# Nanobody replacements against an HNH nuclease domain-containing protein

The target is an HNH nuclease domain-containing protein from Pseudomonadota.

Target sequence: MQTTQEQKRLLNCTKPNEITGCLVWTRQTSIDGYGRTMVKEPNGEAHLESAHKASYMAFYGDIPPGKVVRQGCGNSLCINPEHLELVVAAKQRA

Starting nanobody: QVQLVESGGGSVQAGGSLRLSCAASGRTFRIIRTAWFRQAPGKERENVAVISRFIPRTYYAESVKGRFTISRDNAKNTVYLQMNSLKPEDTAVYYCAAAVRPGVDYTDERLYDYWGQGTQVTVSS

Predicted starting complex, target first:
């Protein structure tokens, strides 16, 4: 059960950008420039996940098959759920 | 699929206060952002205030900062605009608007998917 606690945890790892409204990740990042965070599975095991994907799941729920989460704002460190959108995964579009 | 109904408009003297309400019904779980816009006679519609659904974040137009407060009562699916220290230039039709899609420019009316009918606010000298 990670809904409210996970939401708070993720938000506490950000700094707001007052101009754009972005919630910019302040913790570990990937070499590609995305935030990284540990997400706990229902079975108790943890895995590393992109922070914006973790945010999407915490605020909206499961990601449908064939879809990926993208920042509509263009900031790869943003995890503001209002700036996250689902898009068709590239290999499914081909 | 979302309906918005504004209430609380009316006439007041300058310096007075009014509280507008925006009651949402239908598929309200889809709403991610709610805003107030206003349109004065002969002017274009402008954003007044915005409140985010998921995070404690608000925005105010410069002309209303310090005088207006936007708030939300989630139990009632209602967003409020408390308008204090009203001026004649605040006279306008006030519209409630709700967004169900992501968007960065929260002041752009084209990002709001559902609109109320509007409520008149008149501030006399």
């Amino acid at each position: 059960m990670q809904t409210t606690q996970e939401q708070k945890r993720l938000l506490n790892c950000t700094k707001p950008n007052e101009i754009t409204g972005c919630l910019v990740w302040t913790r570990q990042t990937s070499i590609d420039g995305y935030g990284r965070t540990m997400v706990k599975e229902p079975n108790g095991e943890a895995h590393l996940e992109s922070a914006h994907k973790a945010s999407y799941m915490a605020f909206y729920g499961d990601i449908p098959p064939g879809k990926v989460v993208r920042q509509g704002c263009g900031n790869s460190l943003c995890i503001n759920p209002e700036h996250l959108e689902l898009v068709v995964a590239a290999k499914q579009r081909a | 699929q979302v309906q918005l109904v504004e209430s609380g408009g009316g006439s007041v003297q300058a310096g007075g206060s009014l509280r507008l309400s925006c009651a949402a019904s239908g598929r309200t779980f889809r709403i991610i952002r709610t805003a107030w816009f206003r349109q004065a006679p002969g002017k274009e519609r402008e954003n007044v205030a915005v409140i985010s659904r998921f995070i404690p974040r608000t925005y105010y137009a410069e002309s209303v900062k310090g005088r207006f407060t936007i708030s939300r009562d989630n139990a009632k699916n209602t967003v409020y605009l408390q308008m204090n220290s009203l001026k004649p230039e605040d006279t306008a039709v006030y519209y409630c608007a709700a967004a169900v899609r992501p968007g960065v420019d929260y002041t752009d009316e084209r990002l709001y998917d559902y609109w109320g009918q509007g409520t008149q606010v008149t501030v006399s000298s």

All structures and binding effects described here are computed, not measured.

## Step 1: Pro102→His/Gly103→Phe

Pro102→His/Gly103→Phe, in the nanobody's CDR3, is predicted to impair binding, so the starting design remains the incumbent. Pro102 rests against target Leu84 and Glu85, and Gly103 shares a backbone hydrogen bond with target Glu82. The variant cannot be placed reliably, perhaps because bulky rings crowd this close approach.

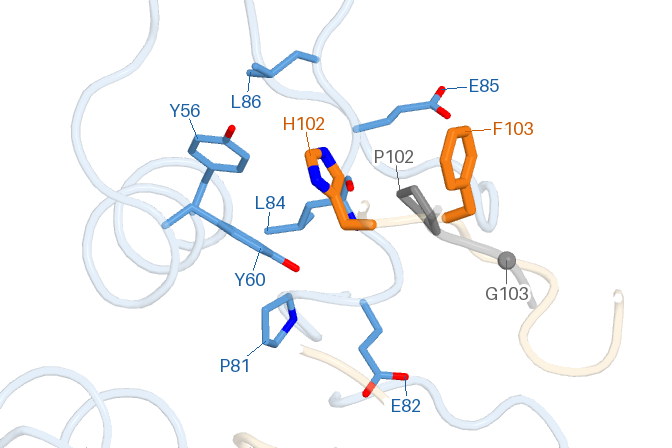
Pro102→His/Gly103→Phe near target Glu82, Leu84 and Glu85, with old side chains gray, new ones orange and target residues blue. In every panel, a dashed line is a polar contact in that particular model; the text counts only contacts that most of the models share.

## Step 2: Gly103→Pro

Gly103→Pro ranks lower than the incumbent. Its position on the target is uncertain. Proline lacks an amide hydrogen and restricts the backbone, either of which could disrupt the hydrogen bond that glycine makes to target Glu82.

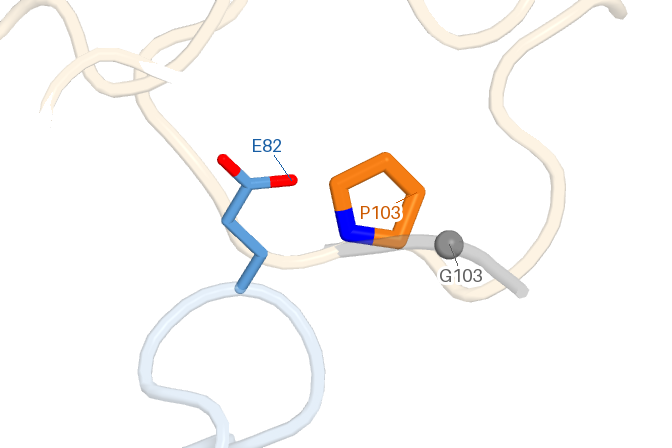
Gly103→Pro beside target Glu82.

## Step 3: Phe54→Leu

Phe54→Leu in CDR2 is predicted to be beneficial, and the variant becomes the incumbent. Leucine covers the same hydrophobic patch as phenylalanine, formed by target Phe59, Tyr60 and Pro81. Binder Ile55 now also reaches target Phe59, and binder Pro102 meets target Glu82. The smaller side chain may let the loop settle closer while keeping the patch buried.

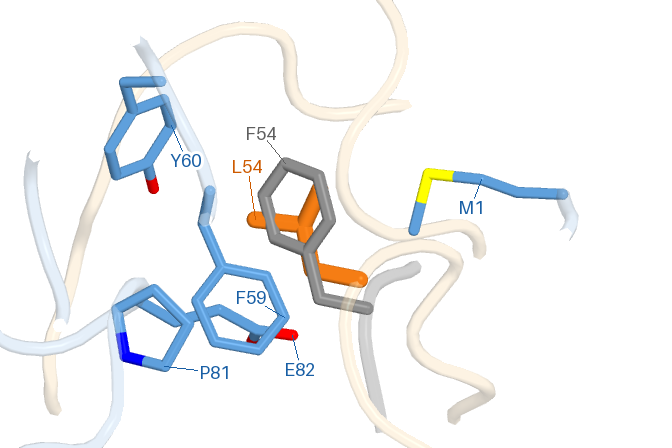
Phe54→Leu with target Phe59, Tyr60 and Pro81.

## Step 4: Val104→Pro

Val104→Pro in CDR3 is computed to be strongly unfavorable. Valine lies against target Gly72, Cys73 and His83, whereas the proline variant yields no dependable complex. The ring may distort the backbone next to binder Gly103 and its hydrogen bond.

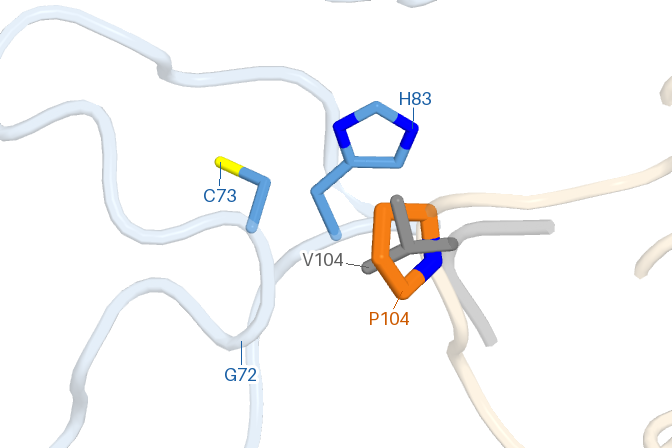
Val104→Pro with target Gly72, Cys73 and His83.

## Step 5: Arg57→Met

Arg57→Met in CDR2 is expected to hurt, and the incumbent stays. Arginine forms a salt bridge with target Glu18; methionine gives this up and touches target Gly21. In this background, the nonpolar contact apparently does not repay the lost charge pair.

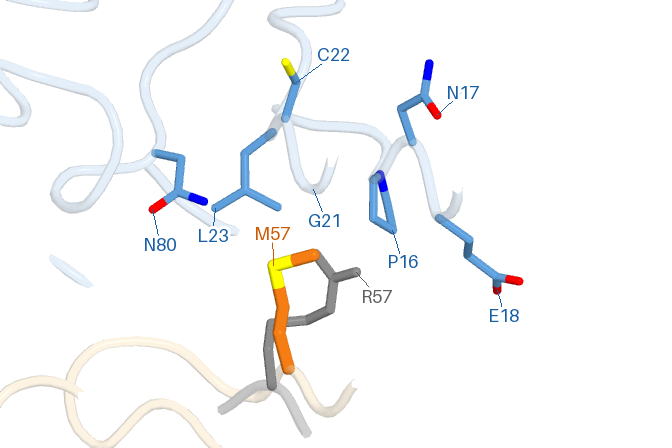
Arg57→Met near target Glu18, Gly21 and Leu23.

## Step 6: Gly103→Ser/Tyr106→Arg

The CDR3 pair Gly103→Ser/Tyr106→Arg is predicted to be deleterious. In the incumbent, Gly103 bonds to the backbone of target Glu82, while Tyr106 has no lasting partner. The variant's binding mode is unresolved. A need for glycine at 103 would fit steps 1 and 2, but this step does not separate the replacements.

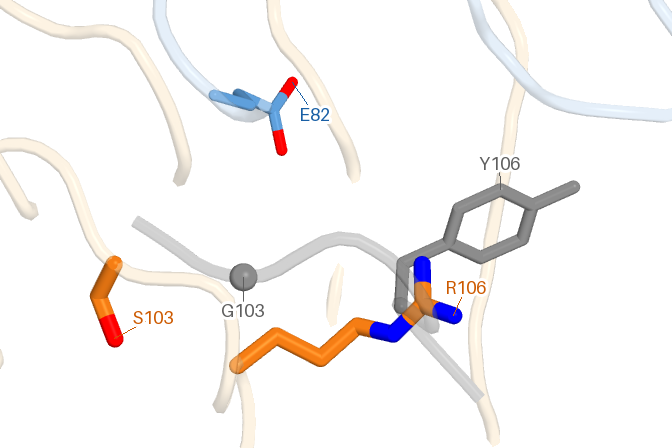
Gly103→Ser/Tyr106→Arg with target Glu82.

## Step 7: Arg101→Asp

With Arg101→Asp in CDR3, the design ranks far lower. It no longer docks convincingly, yet Arg101 has no stable contact with the target, so contacts do not explain the result. The charge reversal might alter the loop's shape or repel nearby target glutamates.

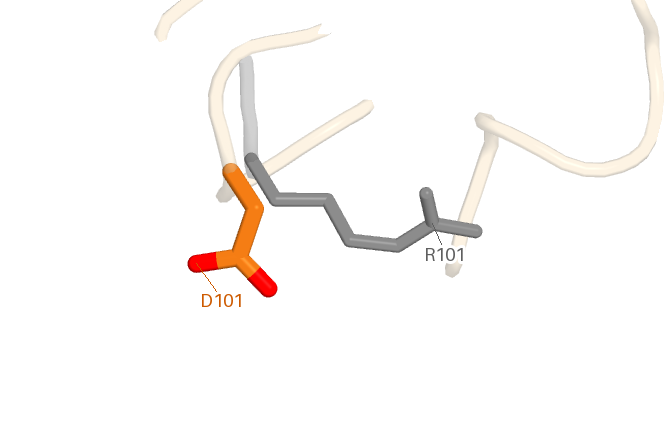
Arg101→Asp, with no target residue near enough to draw.

## Step 8: Val104→Met

Val104→Met is predicted to impair binding. Methionine keeps target Gly72 and His83 but loses Cys73, and the nanobody shifts. Binder Phe29 picks up target Gln2 and Thr4, along with a backbone hydrogen bond to Gln7. Meanwhile binder Leu54 leaves target Tyr60, and binder Ile55 leaves target Phe59 and Pro81. The longer side chain seems to lever CDR2 partly off its patch, at a cost the new contacts do not cover.

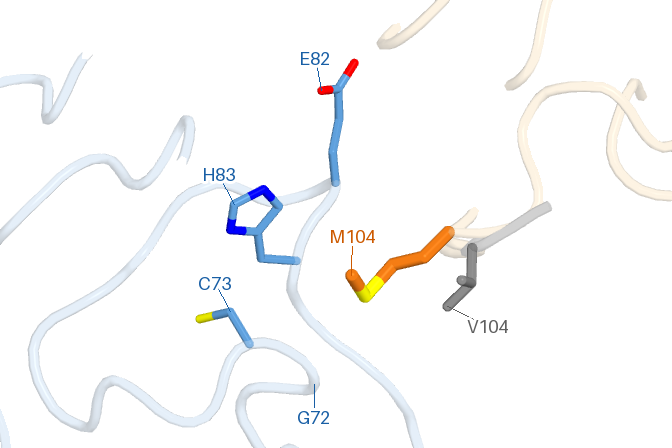
Val104→Met near target Gly72, Cys73 and His83, with the old binder superposed on the new pose.

## Step 9: Ile55→Val/Val104→Pro

Ile55→Val/Val104→Pro is expected to hurt badly. Ile55 in CDR2 sits among target Leu11, Leu23, Phe59 and Pro81, and Val104 against target Gly72, Cys73 and His83; the variant gives no trustworthy arrangement to compare. Pro104 alone carries a large penalty in step 4, so this says little about Val55.

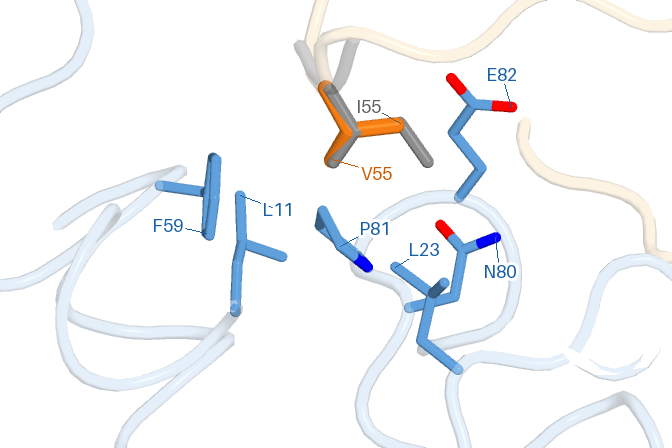
Ile55→Val among target Leu11, Leu23, Phe59 and Pro81.

## Step 10: Ile32→Leu/Leu54→Ile

Ile32→Leu/Leu54→Ile is computed to be very unfavorable. Ile32 in CDR1 only grazes target Tyr60 and Glu82, while Leu54 covers the hydrophobic patch. After the swap, no clear binding mode emerges. Both replacements preserve size and hydrophobicity, which suggests that branching matters at one or both positions.

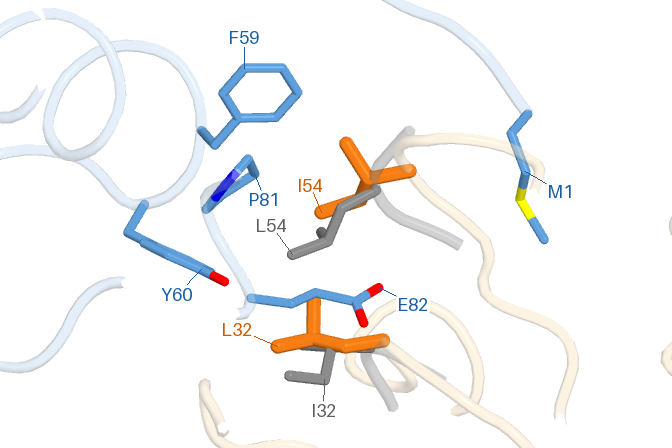
Ile32→Leu/Leu54→Ile with target Phe59, Tyr60, Pro81 and Glu82.

## Step 11: Leu54→Asp/Arg57→Lys

Leu54→Asp/Arg57→Lys ranks much lower. The modelled complex is too uncertain to read. Aspartate would bring a charge onto target Phe59, Tyr60 and Pro81, and lysine may not reproduce arginine's salt bridge to target Glu18. Either could contribute.

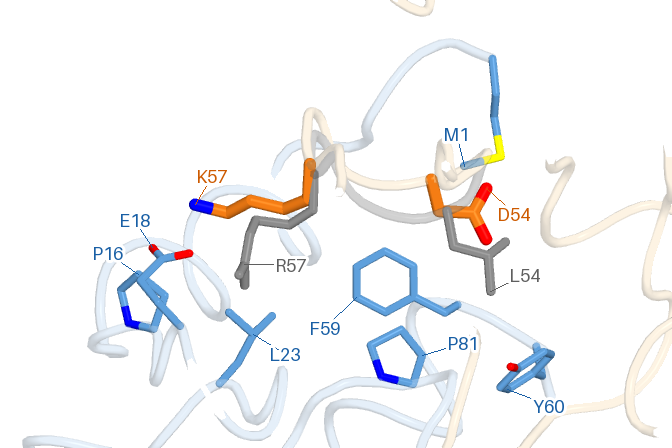
Leu54→Asp/Arg57→Lys laid onto the earlier design's pose, near target Glu18, Phe59, Tyr60 and Pro81.

## Step 12: Arg57→Met/Tyr106→Arg

Arg57→Met/Tyr106→Arg is predicted to improve binding greatly, and both replacements join Leu54 in the incumbent. Met57 trades the salt bridge with target Glu18 for packing against target Pro16, Gly21 and Leu23. Arg106 donates a hydrogen bond to the backbone of that same Glu18, where tyrosine made no consistent contact.

This variant differs from that of step 5 only by Arg106, so that replacement turns a predicted loss into a large gain. Plausibly CDR3 takes over the hold on target Glu18, leaving methionine to cover the nonpolar surface beside it.

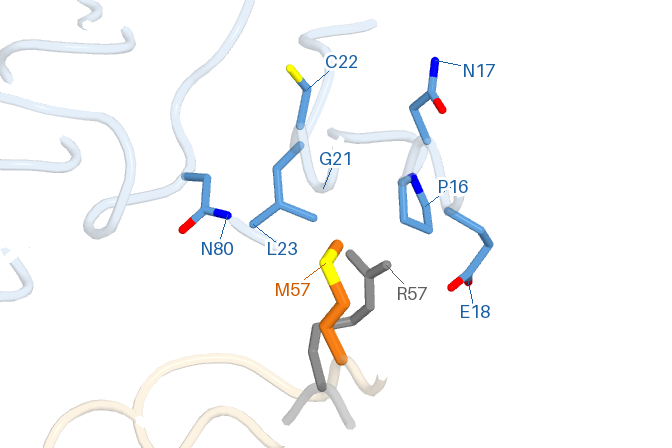
Arg57→Met with target Pro16, Glu18, Gly21 and Leu23.

## Step 13: Arg53→His/Ile55→Val

The CDR2 pair Arg53→His/Ile55→Val is expected to help and is carried forward. Arg53 leans on target Met1, whereas histidine only brushes Met1 and Glu82. Val55 retains isoleucine's contacts with target Leu11, Leu23, Phe59 and Pro81, so the smaller residue appears sufficient. The contacts do not explain the gain, and neither replacement can be credited alone.

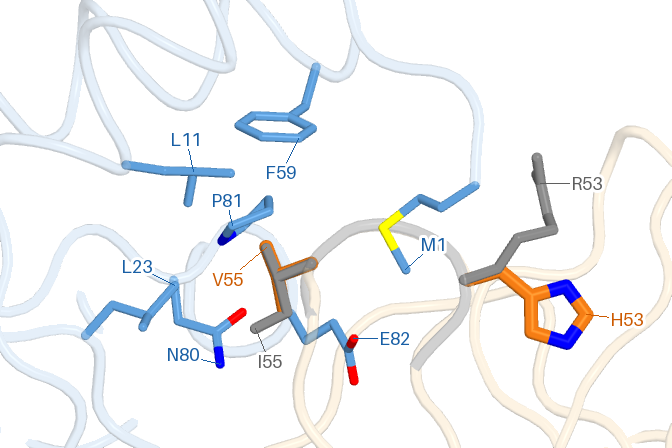
Arg53→His/Ile55→Val with target Met1, Leu11, Leu23, Phe59 and Pro81.

## Step 14: Pro102→Tyr/Gly103→Glu

Pro102→Tyr/Gly103→Glu is predicted to be highly deleterious. Both original residues engage target Glu82, proline through packing and glycine through its backbone, and the variant finds no credible fit. Added bulk and a negative charge beside Glu82 are possible causes.

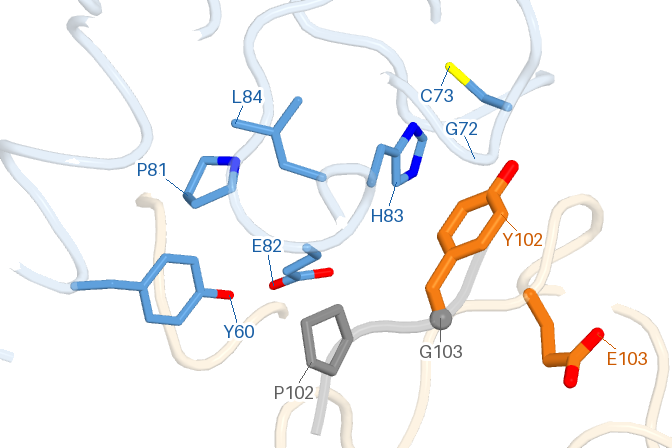
Pro102→Tyr/Gly103→Glu near target Glu82, His83 and Leu84.

## Step 15: Met57→Arg/Arg106→Tyr

Met57→Arg/Arg106→Tyr, the reverse of step 12, ranks lower. Arg57 restores the salt bridge to target Glu18 and touches Pro16, in place of methionine's contacts with Gly21 and Leu23. Binder Tyr59 also meets target Gly21. These gains seem insufficient to offset losing the methionine packing and the hydrogen bond from Arg106.

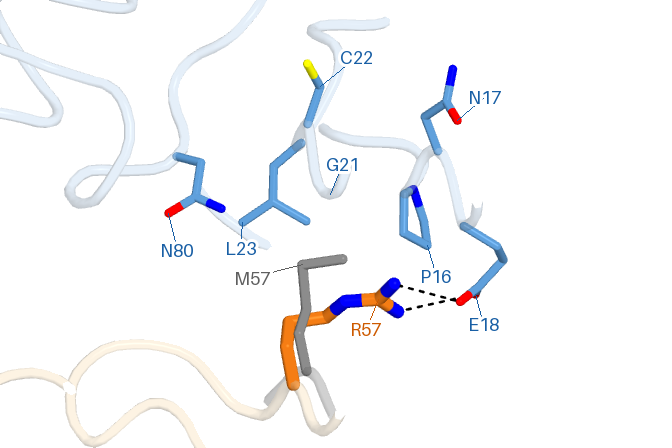
Met57→Arg near target Pro16, Glu18, Gly21 and Leu23.

## Step 16: Val55→Pro

Val55→Pro is expected to hurt severely. Valine nestles among target Leu11, Leu23, Phe59 and Pro81, but with proline the nanobody has no well-defined placement. Since isoleucine and valine both fit, proline's backbone constraint is a likely cause.

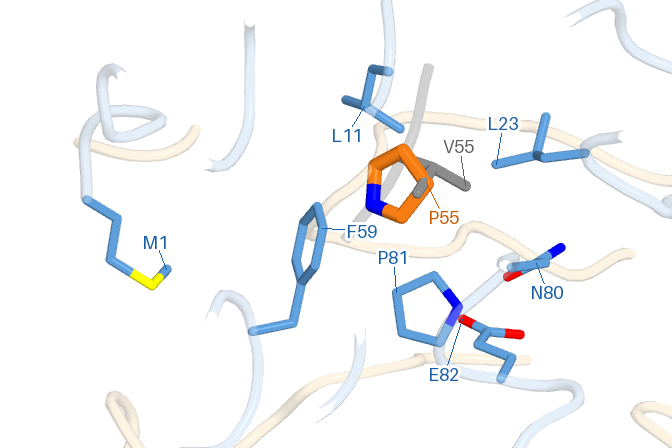
Val55→Pro among target Leu11, Leu23, Phe59 and Pro81.

## Step 17: Leu54→Phe/Pro56→Asp

Leu54→Phe/Pro56→Asp is computed to be strongly unfavorable. Phe54 still covers target Phe59, Tyr60 and Pro81, but binder Val55 loses target Phe59. Pro56 lightly touches target Leu11, while aspartate finds no steady partner. The larger ring may displace its neighbor, and removing proline may loosen CDR2.

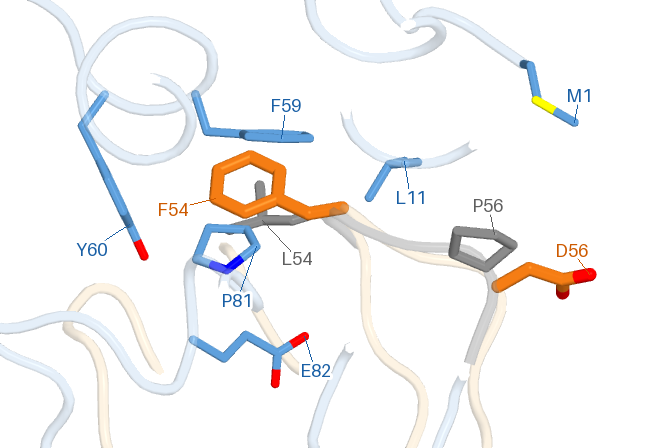
Leu54→Phe/Pro56→Asp with target Leu11, Phe59, Tyr60 and Pro81.

## Step 18: Arg106→Tyr

Arg106→Tyr alone is predicted to impair binding sharply. The hydrogen bond to the backbone of target Glu18 disappears, and tyrosine offers no lasting contact in return. The milder penalty in step 15, where Arg57 returns, suggests that Glu18 needs a partner and that Arg57 can partly stand in.

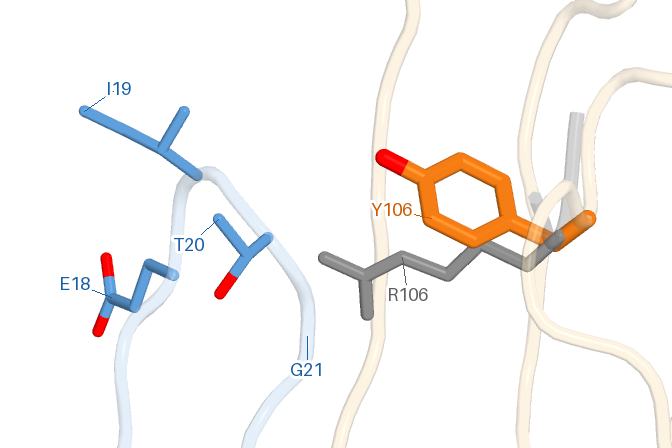
Arg106→Tyr near target Glu18, Ile19, Thr20 and Gly21.

## Step 19: Ile32→Val/Leu54→Phe

Ile32→Val/Leu54→Phe ranks lower than the incumbent. Val32, like isoleucine, just skims target Tyr60 and Glu82. Phe54 keeps leucine's partners, but binder Val55 again loses target Phe59. With steps 3 and 17, this suggests that phenylalanine holds residue 55 away from the patch, although Val32 may share the cost.

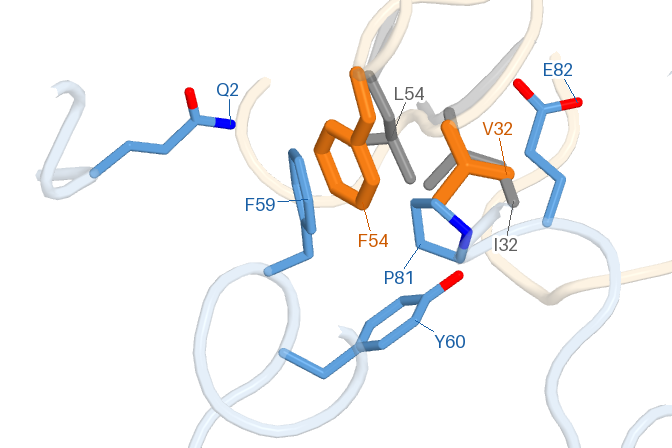
Ile32→Val/Leu54→Phe with target Phe59, Tyr60, Pro81 and Glu82.

## Phe54→Leu/Arg57→Met/Tyr106→Arg/Arg53→His/Ile55→Val combined

The best design overall is the incumbent from step 13. It ranks far higher than the start, and its interface is predicted with confidence.

Final sequence: QVQLVESGGGSVQAGGSLRLSCAASGRTFRIIRTAWFRQAPGKERENVAVISHLVPMTYYAESVKGRFTISRDNAKNTVYLQMNSLKPEDTAVYYCAAAVRPGVDRTDERLYDYWGQGTQVTVSS

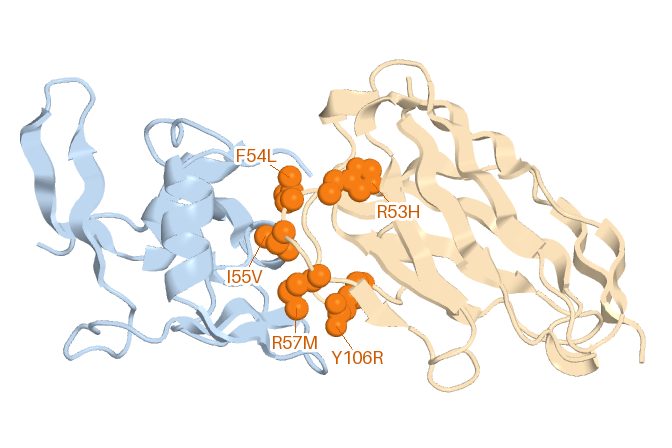
The final complex, with the target pale blue, the binder pale orange and side chains that differ from the start as orange spheres.

## What the predictions favor

The predictions favor compact aliphatic residues in CDR2 on the target's hydrophobic surface: leucine at 54 against target Phe59, Tyr60 and Pro81, and valine at 55, where isoleucine also fits, against target Leu11, Leu23, Phe59 and Pro81.

Target Glu82 is the polar anchor, held by a salt bridge from binder Arg33, a hydrogen bond from Ser52, packing from Pro102 and a backbone hydrogen bond from Gly103. Arg33 and Ser52 are never varied, so their importance is inferred from contacts. Binder Val104 suits the neighboring surface of target Gly72, Cys73 and His83.

Target Glu18 is best served by arginine at binder position 106, bonding to its backbone. Methionine at 57, covering target Gly21 and Leu23, is favored only in that company; Arg57 together with Arg106 is untested.

The predictions disfavor proline at 55, 103 or 104, phenylalanine at 54, methionine at 104, aspartate at 101, and leaving target Glu18 without a partner. Every variant that replaces Gly103 also ranks lower, so glycine is the safest choice there.